Mutating a minibinder against a cyclase

The target was a cyclase from the Terrabacteria group.

Target sequence: MPVHPGDPRVAFTRVRTHERDGYEVAQLCLGTHSGTHVDAPRHFFPEGATLDLYPLDRLAGPAVVIDCRPAPGAAPIVEAAFLRERLYTYPVAAGGIVLLWTEGATLTAEAAQLLVESGVGLVGTDAPGVDVEPYPAHRLLLGHGILLAENLCGLDRLGPGPVNCALLPLAAVGTDGAPLRAIAWR

Starting binder sequence: GDIVLLSPTLAESPEDARRSDERFLSLVREVKRRKGRDRALLRRAISEAGSPARNERELEAVARVFR

Folding the sequences together gives this model.
Amino acid sequence: MPVHPGDPRVAFTRVRTHERDGYEVAQLCLGTHSGTHVDAPRHFFPEGATLDLYPLDRLAGPAVVIDCRPAPGAAPIVEAAFLRERLYTYPVAAGGIVLLWTEGATLTAEAAQLLVESGVGLVGTDAPGVDVEPYPAHRLLLGHGILLAENLCGLDRLGPGPVNCALLPLAAVGTDGAPLRAIAWR
Amino acid sequence: GDIVLLSPTLAESPEDARRSDERFLSLVREVKRRKGRDRALLRRAISEAGSPARNERELEAVARVFR
């Protein structure tokens, strides 16, 4: 389970067992950003919206998978010009879902600004995050109320183009994010 | 097209994760086969994913994806 340094570890602890207690209970410890997860604005903004304020229709619907993998030997960065060309080929509906197939590449601030201008409601990536410290892409996207889904797998099996998806967050009230159970199909 | 998992299941072991994934996919495939029209089945599937619909509007929004 991918976990950023400094984030809580994922742990399962049996506290009741069938042998000892006649039923089973476990304590599960995990972070809101453990593994495949979604970020809400509260993640970066103290007064930002929490995840529970977003209805499921922001996380389920038509989506587009964009092939953002860098050329062999290139820096693992998604530039705005590159992304613009792909979004022209596979336009995303206003409020829609974009799934970035990056194999770990991160967005420049200009690429994130392009996504803001495109009117998307959620940006997903197979990378651990849309960018790294000092997080200008996170701040731009979350600051405009765009949800981020991170650590997605299986985008290689989908391939680029239109898909249907459902990104189903663990129901927790008042959180900056949550782990996801996520599916897509063509 | 078939359902693709975009998230590995959180579980104590890889075998438990695989078993949970298979069960979840089986449910979602049946929801898809019925084009989201079986609302009790759909509600069960998304609740088992940890994301119960809070109202009929959310349930319908998810159902539409399967049409």

Every structure and binding outcome described here was predicted by computation, and none was measured.

1. The first mutant was Pro52→Glu + Val65→Ala. In the starting binder, which served as the first baseline, loop residue Pro52 only grazed target Ala171, while Val65 in helix 3 sat against target Ala60, Gly61, Asn164 and Trp185. Predicted affinity was sharply lowered, and the mutations were dropped. The mutant could not be placed reliably on the target. Alanine may have been too small to cover the patch under Val65, although losing proline could also have loosened the loop.

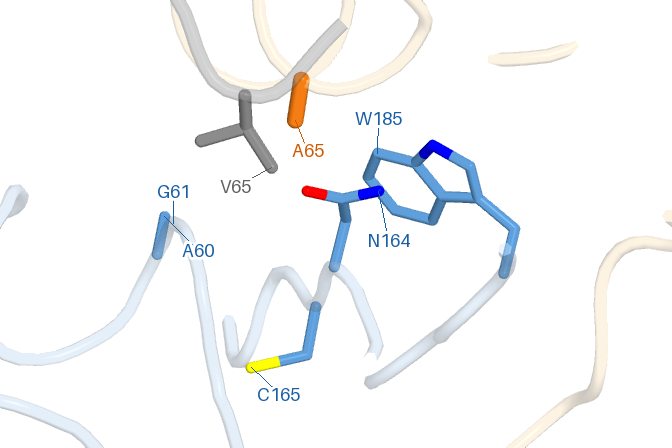
Binder Val65→Ala, with the old side chain in gray, the new one in orange, and target Ala60, Gly61, Asn164, Cys165 and Trp185 in blue. Here and below, any dashes link polar atoms that lie close in one sampled model; the description keeps to bonds found in a majority of the models.

2. Asp2→Asn + Ile46→Val altered a binder loop residue at the fringe of target Ala184 and Trp185, and a helix 2 residue that rested on target Leu168. The pair made the modelled interaction much weaker than the baseline's and was discarded. Asn2 stayed peripheral, and Val46 found no lasting contact. Elsewhere, binder Ile3, Thr9 and Phe24 lost their hold on target Trp185, Arg181 and Ile183, respectively, suggesting that even conservative mutations could disturb the fit at a distance.

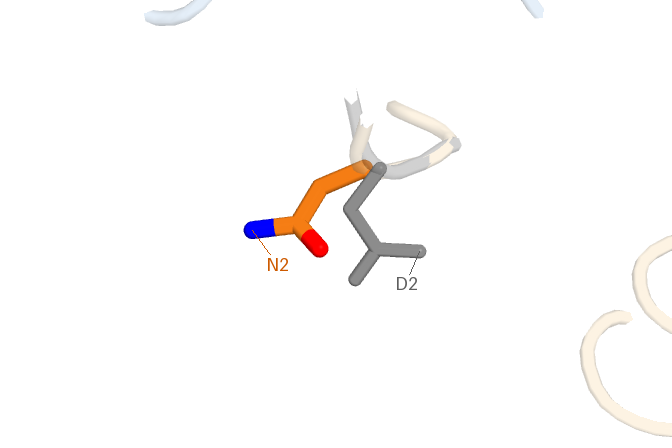
Binder Asp2→Asn, with no target residue near enough to be drawn.

3. Next came Ala49→Ser + Glu58→Thr. Binder Ala49 in helix 2 lay against target Leu168 and Arg181, and Glu58 in helix 3 touched target Pro55 and Leu56 while hydrogen bonding to the Leu56 backbone. The mutations were predicted to reduce affinity greatly, so the baseline stood. No dependable bound structure emerged. Threonine was perhaps too short to reach that backbone, and serine may have brought an unsatisfied hydroxyl into a snug site.

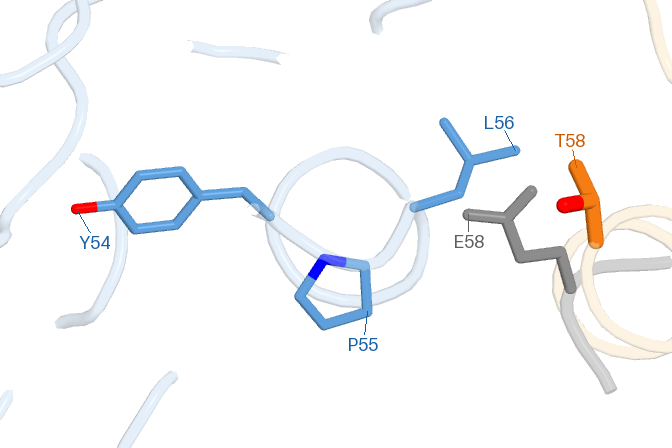
Binder Glu58→Thr beside target Tyr54, Pro55 and Leu56.

4. Glu12→Asp + Ala49→Ser + Val65→Ala combined two earlier mutations with a change at binder loop residue Glu12, which touched target Phe12 and formed a salt bridge with target Arg14. As before, Ala49 faced target Leu168 and Arg181, and Val65 the patch around target Trp185. Computed affinity fell far below that of the baseline, which was retained. The binding geometry was too uncertain to interpret. Ala49→Ser and Val65→Ala had each now appeared in two poor mutants, which cast suspicion on both without isolating either.

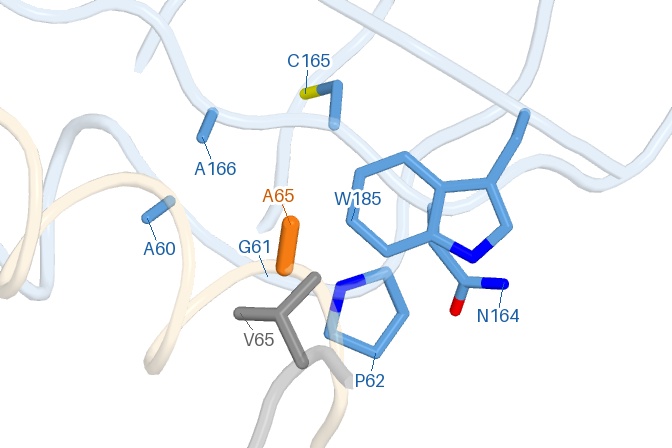
Binder Val65→Ala, overlaid on the earlier design's pose, with target residues including Ala60, Gly61, Asn164 and Trp185.

5. In Pro8→Arg + Glu12→Pro + Lys32→Arg, the binder gave up a loop proline that touched target Cys153, the glutamate beside target Phe12 and Arg14, and a helix 1 lysine lying on target Trp185. The predicted interaction became stronger, and this mutant became the baseline. Arg8 kept the Cys153 contact, reached target Pro2 and hydrogen bonded to the backbone of target Asn151, while its own backbone bonded to target Thr36. Pro12 still touched Phe12 but lost the salt bridge, and Arg32 stayed on Trp185 and added a hydrogen bond to the backbone of target Arg186. Binder Leu6 also gained target Leu155 and Leu158, and Ser7 gained target Arg181, although Thr9 lost its bond to that residue. Arginine's ability to donate hydrogen bonds to distant backbone carbonyls plausibly helped, but the credit belonged to the set.

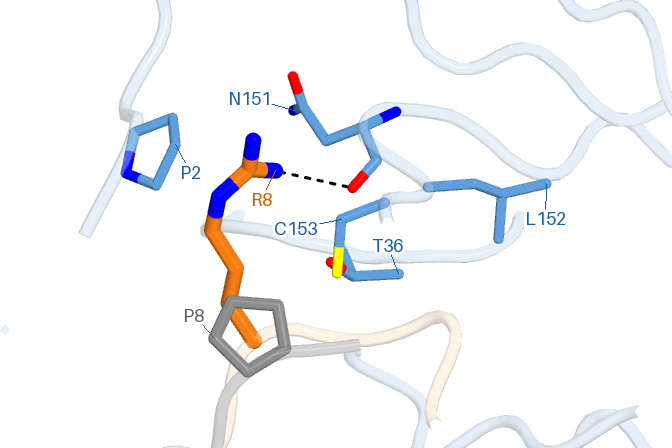
Binder Pro8→Arg among target Pro2, Thr36, Asn151, Leu152 and Cys153.

6. Pro12→Phe + Phe66→Met replaced the binder proline next to target Phe12 and the helix 3 ring that leaned on target Trp185. Compared with the new baseline, the pair was predicted to reduce affinity severely and was not kept. The introduced phenylalanine touched target Phe12, Arg14 and Ala26, and Met66 still met Trp185, but binder Ile46 lost target Leu168. Wider contact at one position was therefore no guarantee of improvement. Flexible methionine may have been a poorer partner for tryptophan than an aromatic ring.

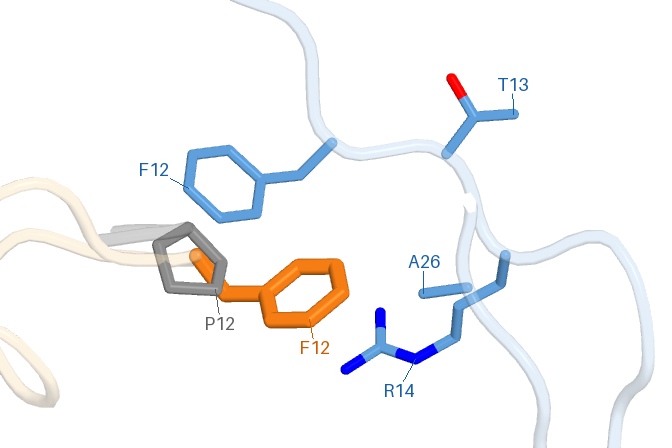
Binder Pro12→Phe near target Phe12, Thr13, Arg14 and Ala26.

7. The next pair was Arg8→Gln + Leu25→His. Binder Arg8 engaged target Pro2, Thr36, Asn151 and Cys153, whereas Leu25 in helix 1 hardly reached target Ile183. Expected affinity was greatly lowered, leaving the baseline in place. With no trustworthy pose, the cause could only be guessed. Glutamine may have failed to reproduce arginine's contacts, or polar histidine may have unsettled the binder's own helical packing.

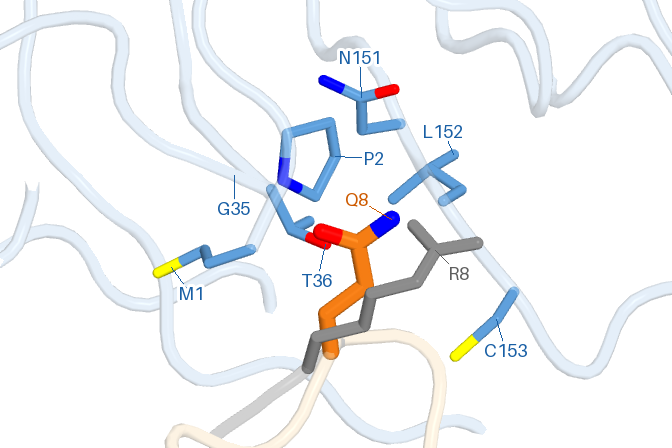
Binder Arg8→Gln with target residues including Pro2, Thr36, Asn151 and Cys153.

8. Leu10→Lys + Val62→Ala changed two hydrophobic binder residues, one in the loop against target Met1 and Leu28, the other in helix 3 against target Leu56. They made the computed interaction far weaker and were set aside. Lys10 touched target Met1 and Ser34, and Ala62 scarcely reached Leu56. Binder Arg8 lost target Pro2 and Asn151, and Glu58 lost target Pro55, although Thr9 regained its bond to target Arg181 and Phe24 picked up target Leu168. Poorer hydrophobic packing at both sites probably outweighed those gains.

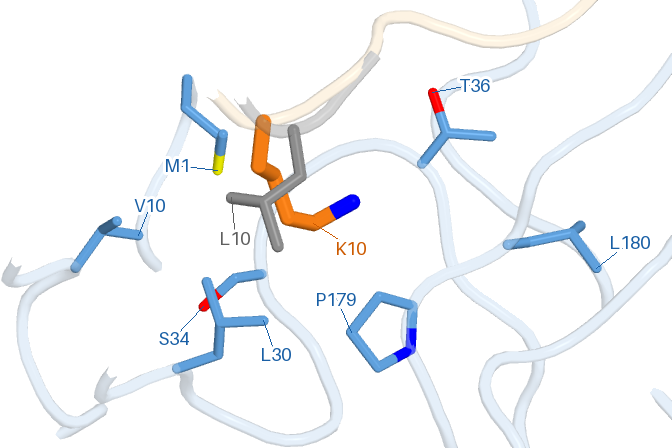
Binder Leu10→Lys with target residues including Met1, Leu30, Ser34 and Pro179.

9. Ile3→Lys + Leu6→Lys + Glu58→Gln followed. In the binder's N-terminal loop, Ile3 lay on target Ile183 and Trp185, and Leu6 nestled among target Gly154, Leu155, Leu158 and Ala182 to Ala184, pairing its backbone with those of Cys153 and Ala182. Binder Glu58 held target Pro55 and Leu56. The trio was predicted to reduce affinity drastically, and the baseline was unchanged. No convincing complex was obtained. Burying a charge means stripping away its water, so lysines on these nonpolar surfaces were a likely cause.

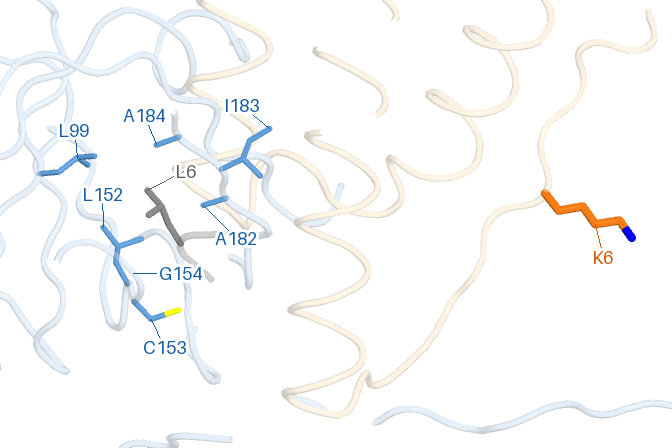
Binder Leu6→Lys, overlaid on the earlier design's pose, with target residues including Cys153, Gly154, Ala182 and Ala184.

10. Val28→Arg + Phe66→Ile involved binder residues in helices 1 and 3 that covered target Ile183 and Trp185, respectively. Relative to the baseline, modelled affinity was much lower, and neither mutation was carried forward. The binder shifted on the target, and neither new side chain held a stable contact. Binder Ile3 also came off Trp185, and Leu6 off target Leu155 and Leu158. This hydrophobic target strand seemed poorly matched by a long charged residue, a branched replacement for the ring, or both.

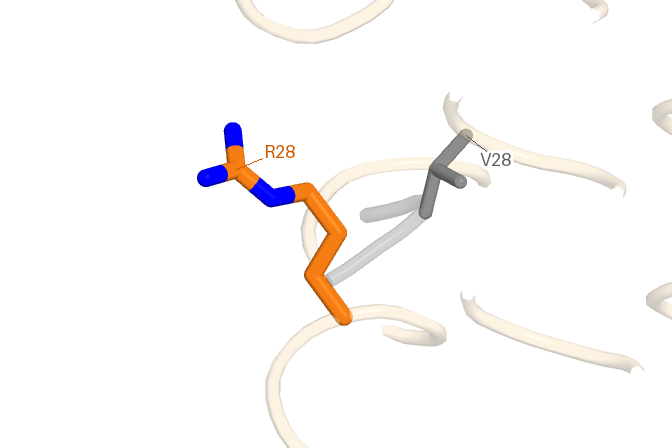
Binder Val28→Arg, with the old binder overlaid on the new pose and no target residue near enough to be drawn.

11. Phe24→Leu + Glu48→Phe exchanged a binder helix 1 ring that touched target Arg181 and Ile183, and a helix 2 glutamate that only brushed Arg181. Together they made the predicted interaction stronger, and both joined the baseline. Leu24 kept only the Arg181 contact, and Phe48 remained as marginal as the glutamate had been. The contacts did not explain the gain, though better packing within the binder was one possibility.

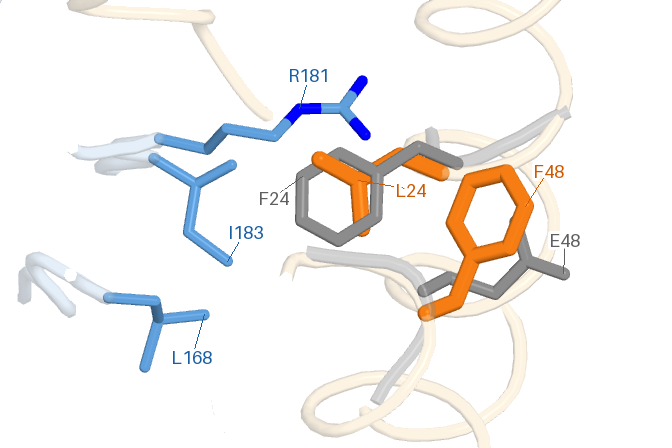
Binder Phe24→Leu + Glu48→Phe near target Leu168, Arg181 and Ile183.

12. Arg8→Ser + Thr9→Val altered neighbors in the binder loop. In this baseline, Arg8 touched target Cys153 and hydrogen bonded with target Thr36 and Asn151, while Thr9 skimmed target Met1 and Arg181. The pair was predicted to reduce affinity and was dropped. Ser8 retained only the bond from its backbone to Thr36. Val9 settled against Arg181 and binder Leu10 gained target Leu30, but these additions apparently did not make up for the missing arginine side chain.

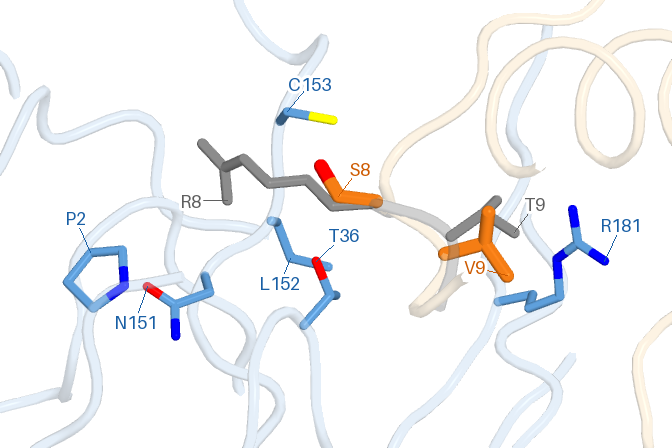
Binder Arg8→Ser + Thr9→Val with target residues including Thr36, Asn151, Cys153 and Arg181.

13. Another mutant carried Ser7→Thr + Leu24→Arg. Binder loop residue Ser7 fitted among target Thr36, Leu180, Arg181 and Ala182, hydrogen bonding to the Ala182 backbone, and Leu24 also rested on Arg181. Computed affinity was steeply lowered, so the baseline held. The mutant's position on the target was unresolved. Threonine's extra methyl group may have crowded a tight site, and the new arginine could have been repelled by target Arg181.

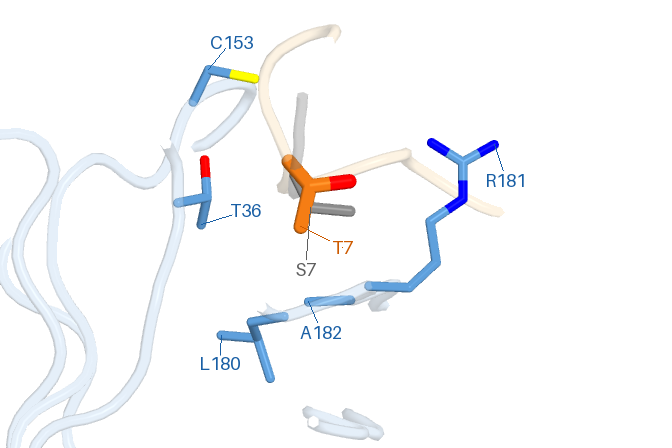
Binder Ser7→Thr among target Thr36, Cys153, Leu180, Arg181 and Ala182.

14. Leu10→Ile + Pro52→Glu changed the binder leucine that now touched target Met1 and Pro179, and the proline at the edge of target Ala171. The modelled interaction was stronger, and the mutant became the baseline. Ile10 kept both contacts and added target Phe12, while Glu52 only brushed target Leu56 and Ala171. Binder Arg8 gained target Met1 and Val65 gained target Cys165, whereas Leu6, Arg32 and Ile46 lost their links to target Ile183, Arg186 and Leu168, respectively. Isoleucine may have fitted its hydrophobic patch better, though it was not tried alone. Tolerance of Glu52 here also pointed to Val65→Ala as the likelier problem in the first mutant.

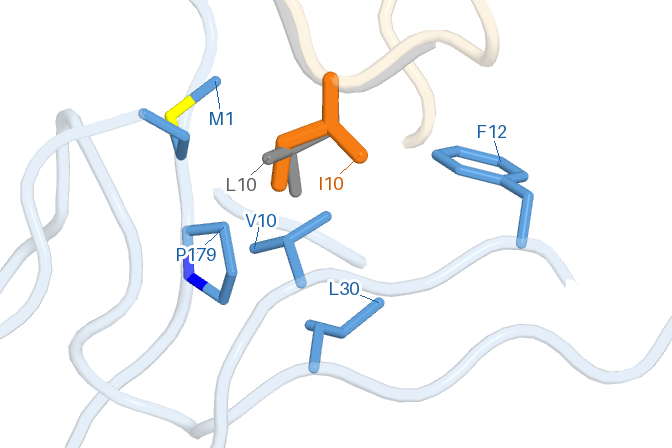
Binder Leu10→Ile among target Met1, Val10, Phe12, Leu30 and Pro179.

15. Ile3→Phe + Gly50→Phe put rings at two binder loop positions. Ile3 had covered target Ile183 and Trp185, and Gly50 had paired its backbone with that of target Ala171. The mutations were predicted to reduce affinity substantially and were not kept. Both new residues preserved those interactions. Binder Leu6 regained Ile183, the Phe48 backbone bonded to target Arg181 as Thr9 let go of it, and Val65 traded target Cys165 for Gly61. These exchanges did not account for so large a loss, but replacing glycine may have strained the loop.

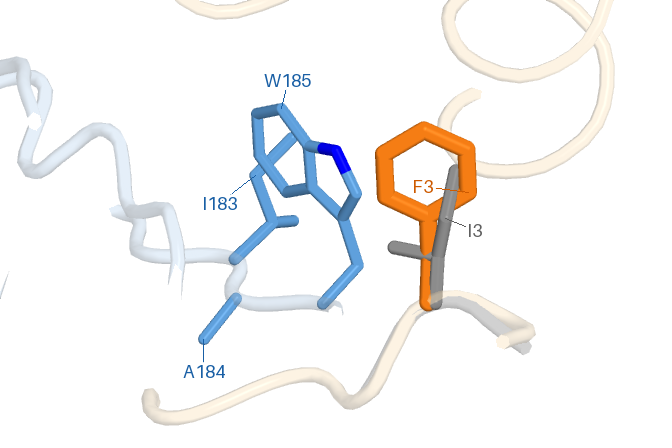
Binder Ile3→Phe beside target Ile183, Ala184 and Trp185.

The best design was mutant 14, which carried Pro8→Arg + Leu10→Ile + Glu12→Pro + Phe24→Leu + Lys32→Arg + Glu48→Phe + Pro52→Glu. It was predicted to bind far better than the starting binder, and its interface was modelled with confidence.

Final binder sequence: GDIVLLSRTIAPSPEDARRSDERLLSLVREVRRRKGRDRALLRRAISFAGSEARNERELEAVARVFR

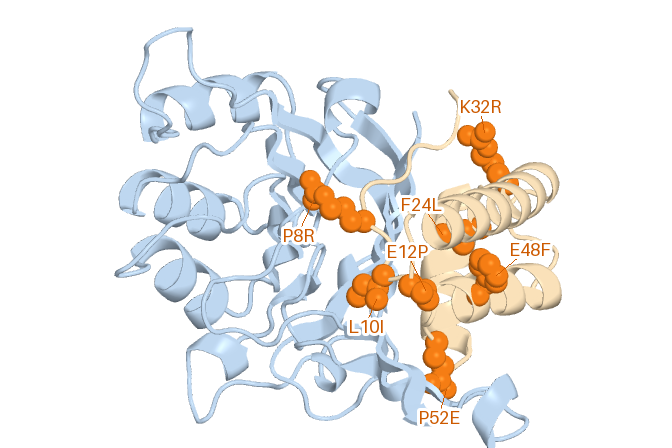
The whole final complex, with the target in pale blue, the binder in pale orange, and side chains that differ from the start as orange spheres.

The predictions favored a binder whose N-terminal segment ran along the target strand around Ala182 and Ala184, anchored by the backbones and hydrophobic side chains of Val4 and Leu6. Nearby, they favored isoleucine at binder position 3, a small serine at 7, an arginine at 8 long enough to reach the backbone of target Asn151, and a branched hydrophobic residue at 10 for target Met1, Phe12 and Pro179. The salt bridge from binder position 12 was dispensable.

On the helices, the preferred design covered target Ile183 and Trp185 with Val28, Arg32, Val65 and an aromatic Phe66. It met target Arg181 with polar Ser20, acidic Asp21 and nonpolar Leu24 and Ala49, and held target Leu56 with Glu58 and Val62. Glycine remained at binder position 50, paired with target Ala171.

Because mutations always came in groups, the warnings for single positions were inferences. The predictions argued against positive charges at binder positions 3, 6, 10, 24 and 28, against shortening Arg8, Ile46, Glu58, Val62 or Val65, against enlarging Ser7, Ala49 or Gly50, and against giving up the ring at position 66.